# Mutating a minibinder against a Chloroflexota response regulatory protein

The target is a response regulatory domain-containing protein from unclassified Chloroflexota.

Target sequence: MVSLFLFWVEMRVVVFTGSRELSQNISLVLKMRWPELSLIEVSEAREAIELIHRQSPHVVILHFHPDAGDCPDLISQIRSFSDVPIIVLSKSQDVMDKVRVLEMGADDWIDPSSVPMEFIAKVNAILRRCPPTIITPSPLSSVAD

Starting binder: ESEFEKFMRELRKEMEEEEEKLYKEFEKMWNEIEKEEKKGEDSDKRKRELLKKFLGKFAKMHKRFDRRLEEFFRRNQ

Predicted structure:
Amino acid sequence: MVSLFLFWVEMRVVVFTGSRELSQNISLVLKMRWPELSLIEVSEAREAIELIHRQSPHVVILHFHPDAGDCPDLISQIRSFSDVPIIVLSKSQDVMDKVRVLEMGADDWIDPSSVPMEFIAKVNAILRRCPPTIITPSPLSSVAD
Amino acid sequence: ESEFEKFMRELRKEMEEEEEKLYKEFEKMWNEIEKEEKKGEDSDKRKRELLKKFLGKFAKMHKRFDRRLEEFFRRNQ
């Protein structure tokens, strides 16, 4: 019996947010395009750093609040050791917030109220531009974690 | 280009076309929910149910394309 693992790529995502509703909605949206999704929600920066090291996610999603100052610091920390695609989710209307996070090394910025298909399209575009570490399914590979 | 490479290219193209039709249908229904939200209606439950409905539609599509790939390997044994 032939597996379709070569046709469907496992998608590993780390979501940094304090909102379980947001992470659940992200999971539903991404599963429409990537049925083999592994998404891990974290709300602590230290844990996010450890997960990025350990799990080598294909994309990191950072939920940025305008009044919190720690998102640029987290981006800088990730960039000290990884080129992983980083997308910032924020409702901020301050253009300087967007400039700041992009200058610190984020790859894109998305308003979380946008249409879900725009989110999928931006993730696709980032994966095309960044060299993917594609995990080709194999009989010996575990899908645990 | 091998027979397998040609098959995969055509299969991927067909799947992408069907995906686009599903995305357009989803977008229409999502926009209708947002019209109600602008009128002050609570839309969170309806949006979540729409996401779940379309997750099912995409899963059915993926299963159909999985079967076509399996058939290709069976025929080319």

All structures and binding effects here are computed predictions that experiments would have to confirm.

## L11E, D44A, R48H

Problem: Binder L11 grazes target F7, D44 lies near the like-charged target E21, and R48 hydrogen-bonds to target N25. What do glutamate, alanine and histidine do in their places?

Solution: Predicted affinity is about the same, so the starting design stays. The binder shifts, E11 and A44 make no lasting contact, and H48 only brushes target N25 and L28. Reduced repulsion may offset the lost hydrogen bond.

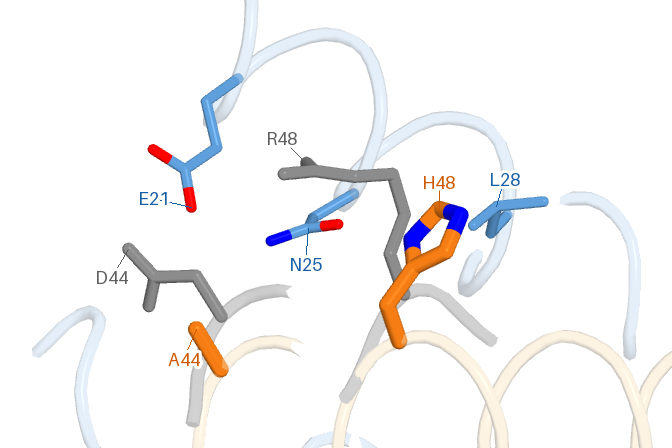
R48H and D44A near target E21, N25 and L28, with old side chains gray, new ones orange and target residues blue. Only one of the repeated predictions is pictured each time, with dashes for its possible hydrogen bonds; the discussion ignores those that don't recur across predictions.

## R12N, H62Y

Problem: Binder R12 sits near another positive residue, target R33, while H62 rests on target P35. What follows from a neutral asparagine and a larger ring?

Solution: Predicted affinity is far lower, and the mutant is dropped. It cannot be placed reliably on the target, so no contacts explain the loss.

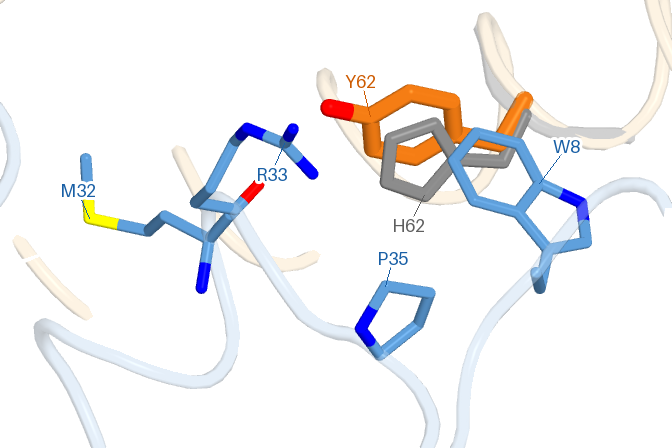
H62Y overlaid on the earlier design's pose, with target W8, M32, R33 and P35.

## D42K, F54M, L69K

Problem: In the binder's second helix, F54 grazes target M32, while D42 and L69 have no steady partner. How do a methionine and two lysines fare?

Solution: Predicted affinity is far higher, making this the best design so far. M54 packs against target M32 and K69 against target F7, while K42 stays free. Binder L55 also gains target L28, and H62 hydrogen-bonds to the backbone of target M32. Flexible methionine may fit better than a rigid ring, though no mutation can be credited alone.

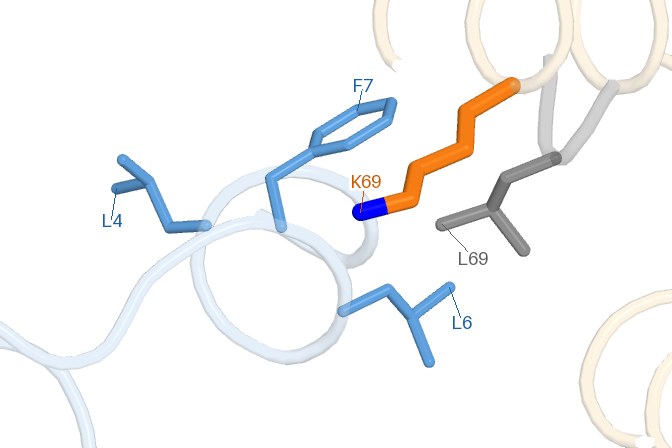
L69K with target L4, L6 and F7.

## F26I, R48K, L51V

Problem: Binder F26 covers target M32, P116 and M117, and L51 meets target N25, L28, V29 and M32. R48 hydrogen-bonds to target Q24 and N25. What if all three shrink?

Solution: The mutant has lower predicted affinity and is set aside. I26 loses target P116, and V51 keeps only target M32. A salt bridge from K48 to target E21 apparently cannot repay the lost packing.

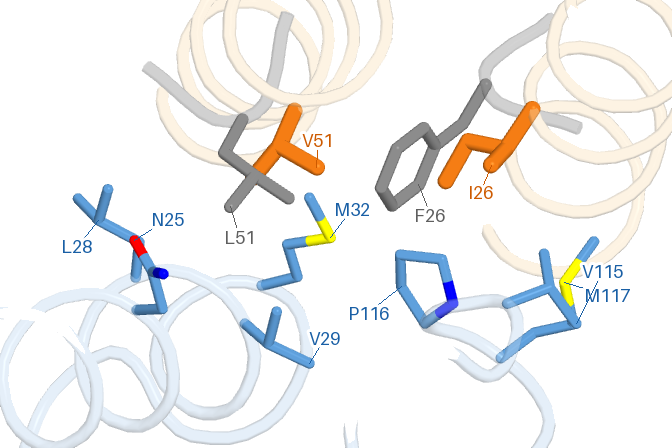
L51V and F26I with target N25, L28, V29, M32, P116 and M117.

## R48K, M54Q

Problem: Binder R48 bonds to target Q24 and N25, and M54 lies against target M32. What changes with lysine and glutamine?

Solution: Predicted affinity is lower, so neither is kept. K48 bonds to target N25 and touches target L28. Q54 still meets target M32, but binder L51 no longer does. A polar amide probably suits this nonpolar spot less well, although the lysine may contribute.

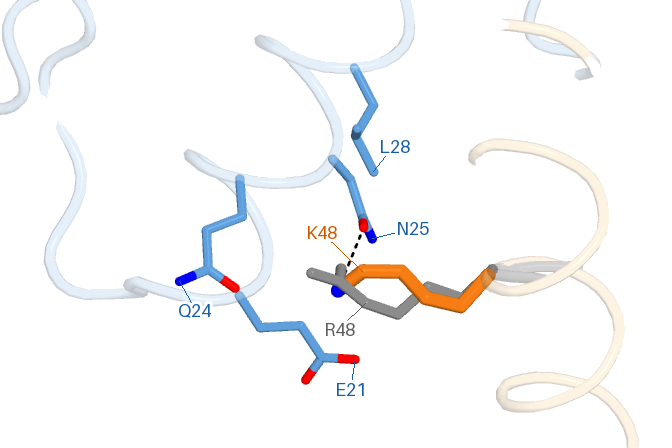
R48K with target E21, Q24, N25 and L28.

## E34R, L55I, E70K

Problem: Binder E34 brushes target S113, E70 has no steady contact, and L55 sits on target L28, K31 and M32. What comes of two charge reversals and a leucine isomer?

Solution: Far lower predicted affinity rules this mutant out. No dependable pose emerges, leaving the cause unresolved.

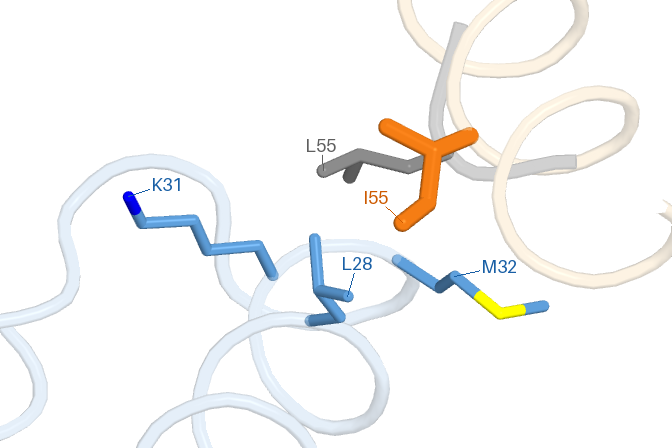
L55I with target L28, K31 and M32.

## F4Y, F58V, F73Y

Problem: Of these binder phenylalanines, only F58 has a steady partner, target M32. What happens when it becomes valine and the others tyrosine?

Solution: Predicted affinity is far lower, and the phenylalanines stay. Neither tyrosine engages, V58 hardly reaches target M32, and binder L51 and L55 lose contacts too. Valine is probably too short to support this hydrophobic cluster.

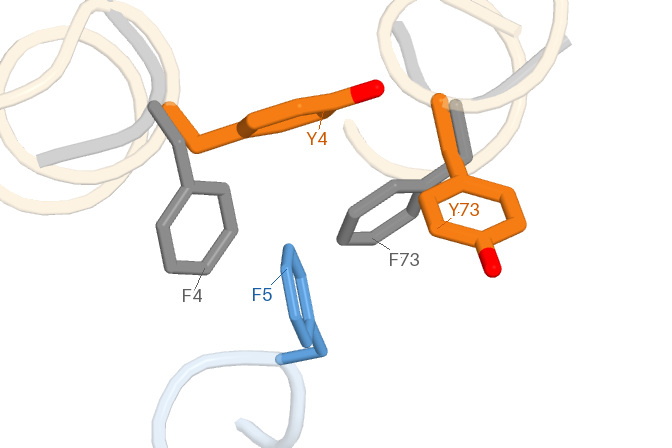
F4Y and F73Y with target F5, the old binder overlaid on the new pose.

## Y23E, R48H, D66K

Problem: Binder Y23 touches target M117, R48 bonds to target Q24 and N25, and D66 rests on target W8. Does rearranging charge at these sites matter?

Solution: Predicted affinity is essentially unchanged, and the best design so far stands. E23 and K66 preserve the packing, K66 adds a salt bridge to target E36, and H48 bonds only to target N25. New contacts around target W8 may balance losses elsewhere.

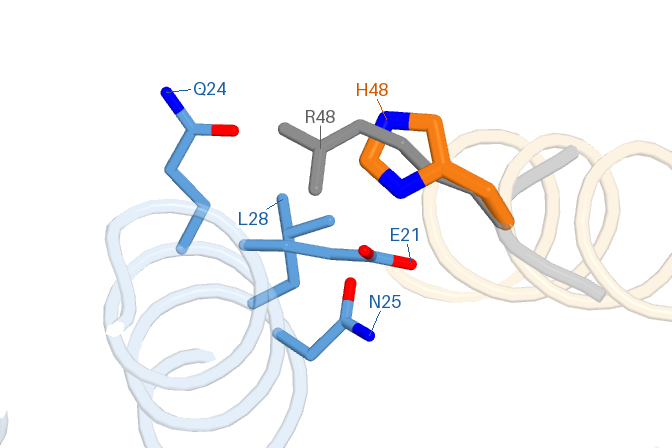
R48H with target E21, Q24, N25 and L28.

## L55R, H62F, K69I

Problem: Binder L55 covers target L28, K31 and M32, H62 meets target P35 and the M32 backbone, and K69 lies on target F7. How do arginine, phenylalanine and isoleucine compare?

Solution: They give far lower predicted affinity and are discarded. In a shifted pose, R55 reaches target P35 but sits near the positive target K31. F62 moves onto target F7, W8 and R33, and I69 loses contact. Charge repulsion and a ring unable to hydrogen-bond are plausible causes.

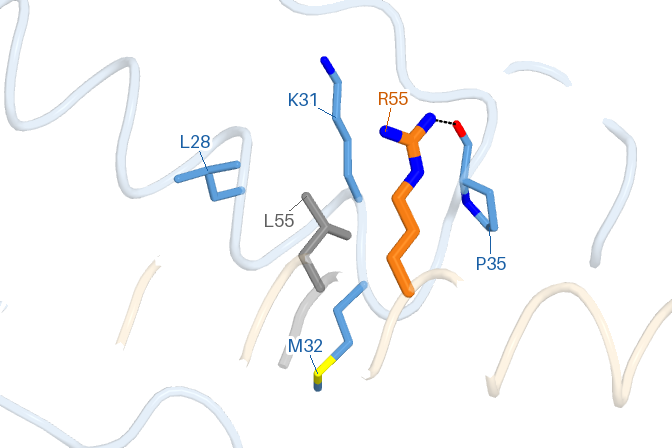
L55R with target L28, K31, M32 and P35.

## F4W, E70R, F73V

Problem: Binder F4, E70 and F73 lie toward the chain ends, without steady target contacts. What does changing their size or charge do?

Solution: Predicted affinity stays about level, and the mutant is not adopted. The new side chains also make no lasting contact, which probably explains the tolerance.

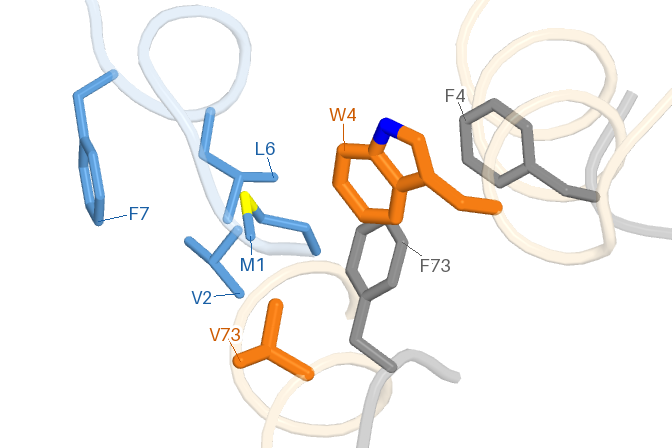
F4W and F73V with target M1, V2, L6 and F7.

## M54F, F58A, F73V

Problem: Binder M54 and F58 both press on target M32, while F73 is free. What if position 54 regains its ring and the other two lose theirs?

Solution: Predicted affinity is lower, so nothing carries forward. F54 and A58 still touch target M32, but binder L51 loses target N25 and M32, and L55 loses target L28. Since F73V is tolerated in the previous mutant, the other two mutations are the likelier causes.

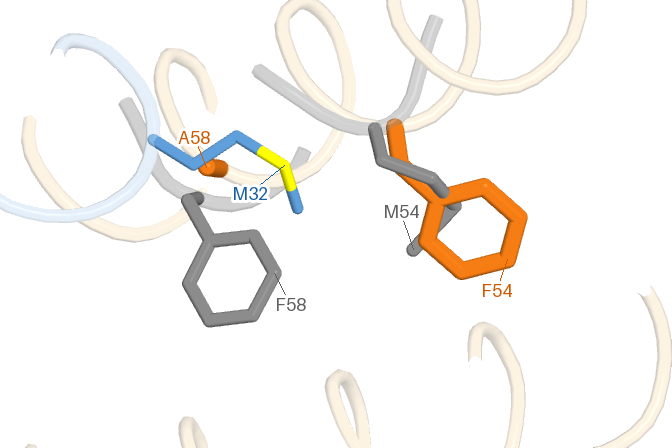
F58A and M54F with target M32.

## F26Y, W30F, L51M

Problem: Binder F26 and W30 together cover target M32 and V115 through M117, while L51 meets target N25, L28, V29 and M32. How do chemically similar replacements fare?

Solution: Predicted affinity is far lower, and the mutant is dropped. Both rings keep their partners, but M51 holds only target L28 and V29, and binder M54 loses target M32. Leucine's shape may matter, or the new hydroxyl may be costly to bury.

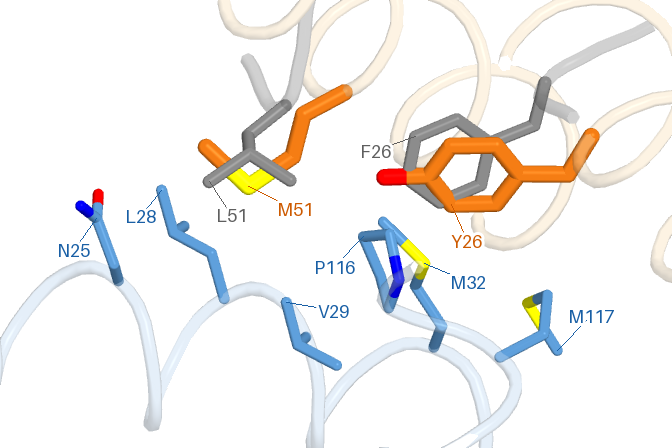
L51M and F26Y with target N25, L28, V29, M32, P116 and M117.

## F4K, L11E

Problem: Early in the binder's first helix, F4 and L11 have no steady hold on the target. What happens when both become charged?

Solution: Higher predicted affinity makes this the best design so far. E11 lies against target F7, K4 brushes target F5, and binder M15 gains target W8. Long charged side chains may offer their carbon stems to these rings while their tips stay in water. L11E also appears in the first mutant without a gain, so context or F4K may matter.

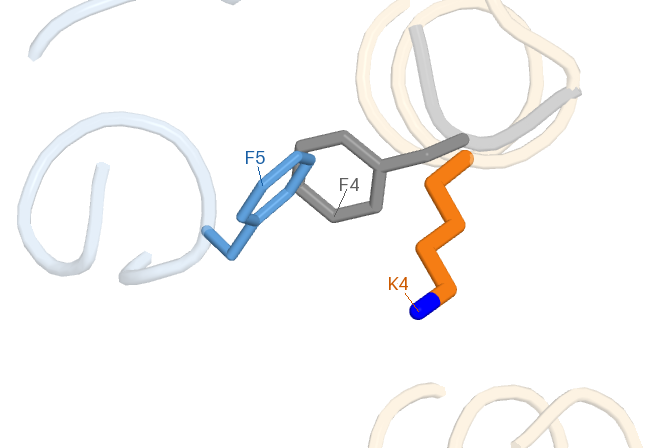
F4K with target F5, the old binder overlaid on the new pose.

## E1P, D66I

Problem: Binder E1 is free at the chain's tip, and D66 hydrogen-bonds to target W8. What do proline and isoleucine bring?

Solution: Predicted affinity is lower, and neither is retained. P1 stays free, while I66 meets target F7 in a shifted pose that takes binder M8 and E11 off that ring. Position 66 may need a polar side chain, which fits the earlier tolerance of lysine.

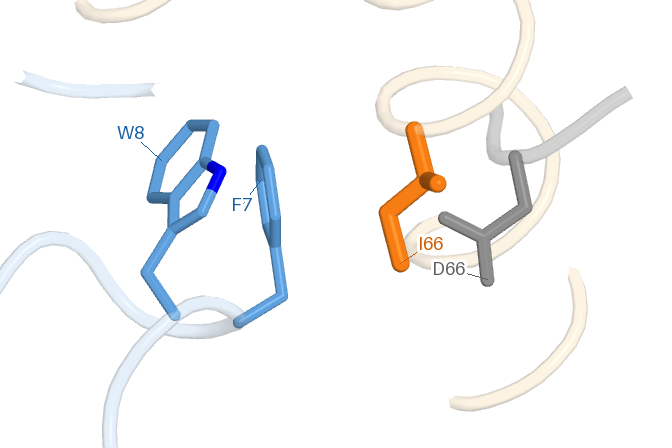
D66I with target F7 and W8.

## R9E, F58M

Problem: Binder R9 has no steady partner, and F58 rests on target M32. What is the effect of glutamate and methionine here?

Solution: The mutant is rejected with far lower predicted affinity. E9 makes no lasting contact, M58 only skims target M32, and the binder shifts, losing contacts with target F7 and W8. With valine and alanine also found in losing mutants, position 58 appears to need its ring.

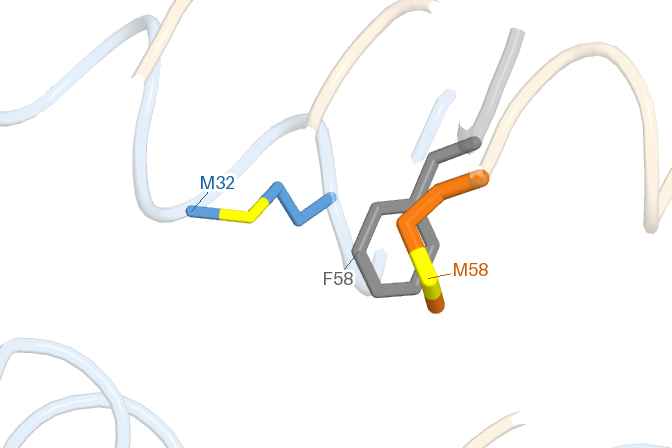
F58M with target M32.

## Y23M, R48H

Problem: Binder Y23 lies on target M117 and I120, and R48 bonds to target Q24 and N25. Where do methionine and histidine take the design?

Solution: Predicted affinity is higher, and this becomes the best design so far. M23 keeps target I120, and H48 keeps the bond to target N25. Binder M8 gains target L6, while H62 loses its backbone bond. These contacts do not readily explain the gain. R48H occurs in two earlier neutral mutants, which hints at Y23M without isolating it.

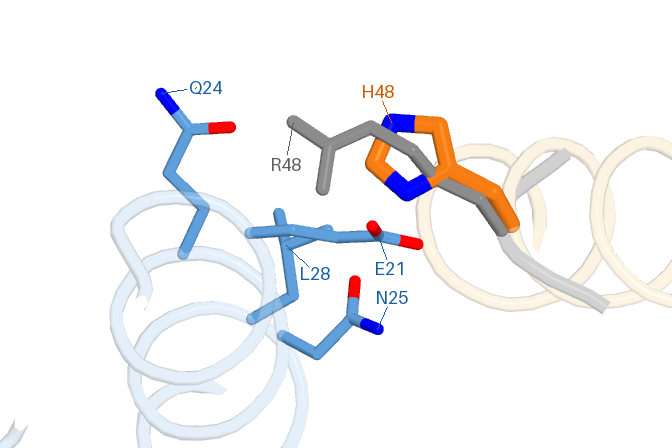
R48H with target E21, Q24, N25 and L28.

## E19A, E27Q, L55E

Problem: Binder E19 grazes target R33, E27 touches target M117, and L55 covers target L28, K31 and M32. What if the first helix loses two acids and the second gains one?

Solution: Predicted affinity comes out lower, so the mutations are left behind. The pose shifts, A19 loses contact, Q27 keeps target M117, and E55 gives up target M32. The binder's first turns also leave target F5. A carboxylate may be unwelcome beside the nonpolar target L28.

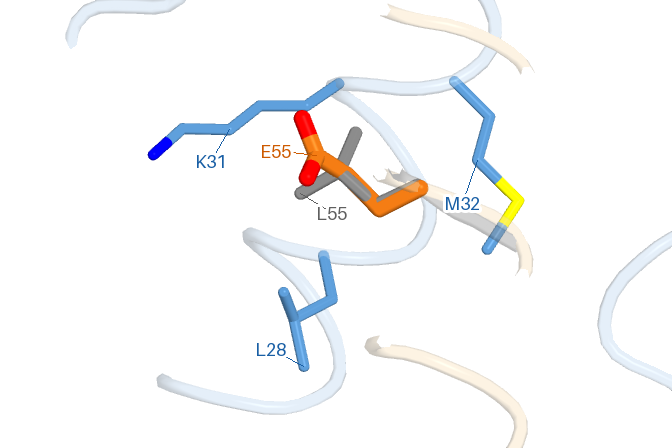
L55E with target L28, K31 and M32, the old binder overlaid on the new pose.

## E19R, L55A, H62Y

Problem: Binder E19 skims target R33, L55 sits on target L28, K31 and M32, and H62 meets target W8 and P35. What do arginine, alanine and tyrosine do together?

Solution: Predicted affinity is higher, and all three are kept. Y62 packs against target W8, M32 and P35 and hydrogen-bonds to the M32 backbone. A55 retains only target L28, R19 leans on target R33 despite their like charges, and binder L51 loses target M32. Tyrosine's contacts may outweigh these costs, but H62Y fares badly alongside R12N in the starting design, so any benefit seems to depend on context.

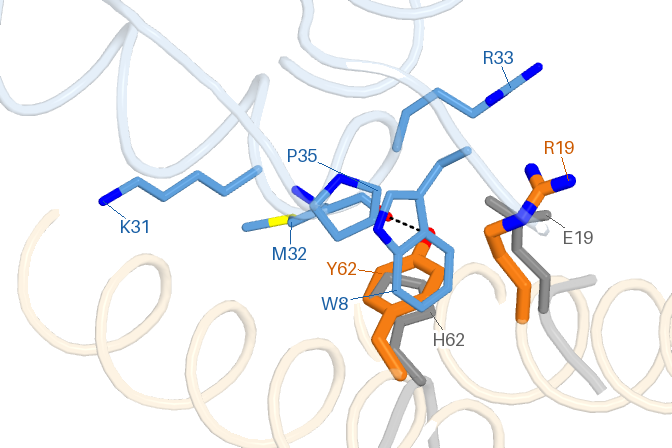
H62Y and E19R with target W8, K31, M32, R33 and P35.

## What the predictions favor

The last mutant is the best overall, with far higher predicted affinity than the start. It carries F4K, L11E, E19R, Y23M, D42K, R48H, F54M, L55A, H62Y and L69K.

Final binder: ESEKEKFMREERKEMEEEREKLMKEFEKMWNEIEKEEKKGEKSDKRKHELLKKMAGKFAKMYKRFDRRKEEFFRRNQ

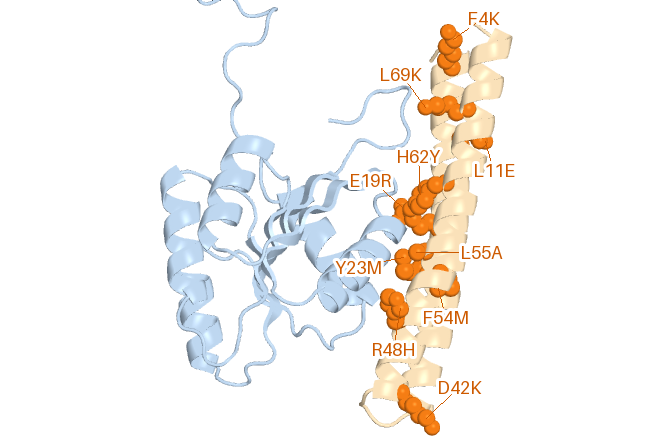
The final complex, with the target pale blue, the binder pale orange and side chains that differ from the start as orange spheres.

Because mutations come in groups, each positional preference is an inference. The predictions favor a closely fitted hydrophobic center, with binder F26, M54 and F58 around target M32, and L51 against target L28 and V29. Beside it, binder M23, F26 and W30 give nonpolar cover to target V115, P116, M117 and I120.

At the edges, they favor side chains that mix packing with polarity: binder H48 at target N25, Y62 at target W8, P35 and the M32 backbone, and a polar residue at binder position 66. Target F5 and F7 are covered by a mix of nonpolar and long charged binder residues, including K4, M8, E11, M15 and K69.

The predictions argue against removing the ring at binder position 58, replacing L51 or M54, or putting a charge at position 55, where alanine is accommodated. A new salt bridge appears to be a poor trade for the packing around target M32.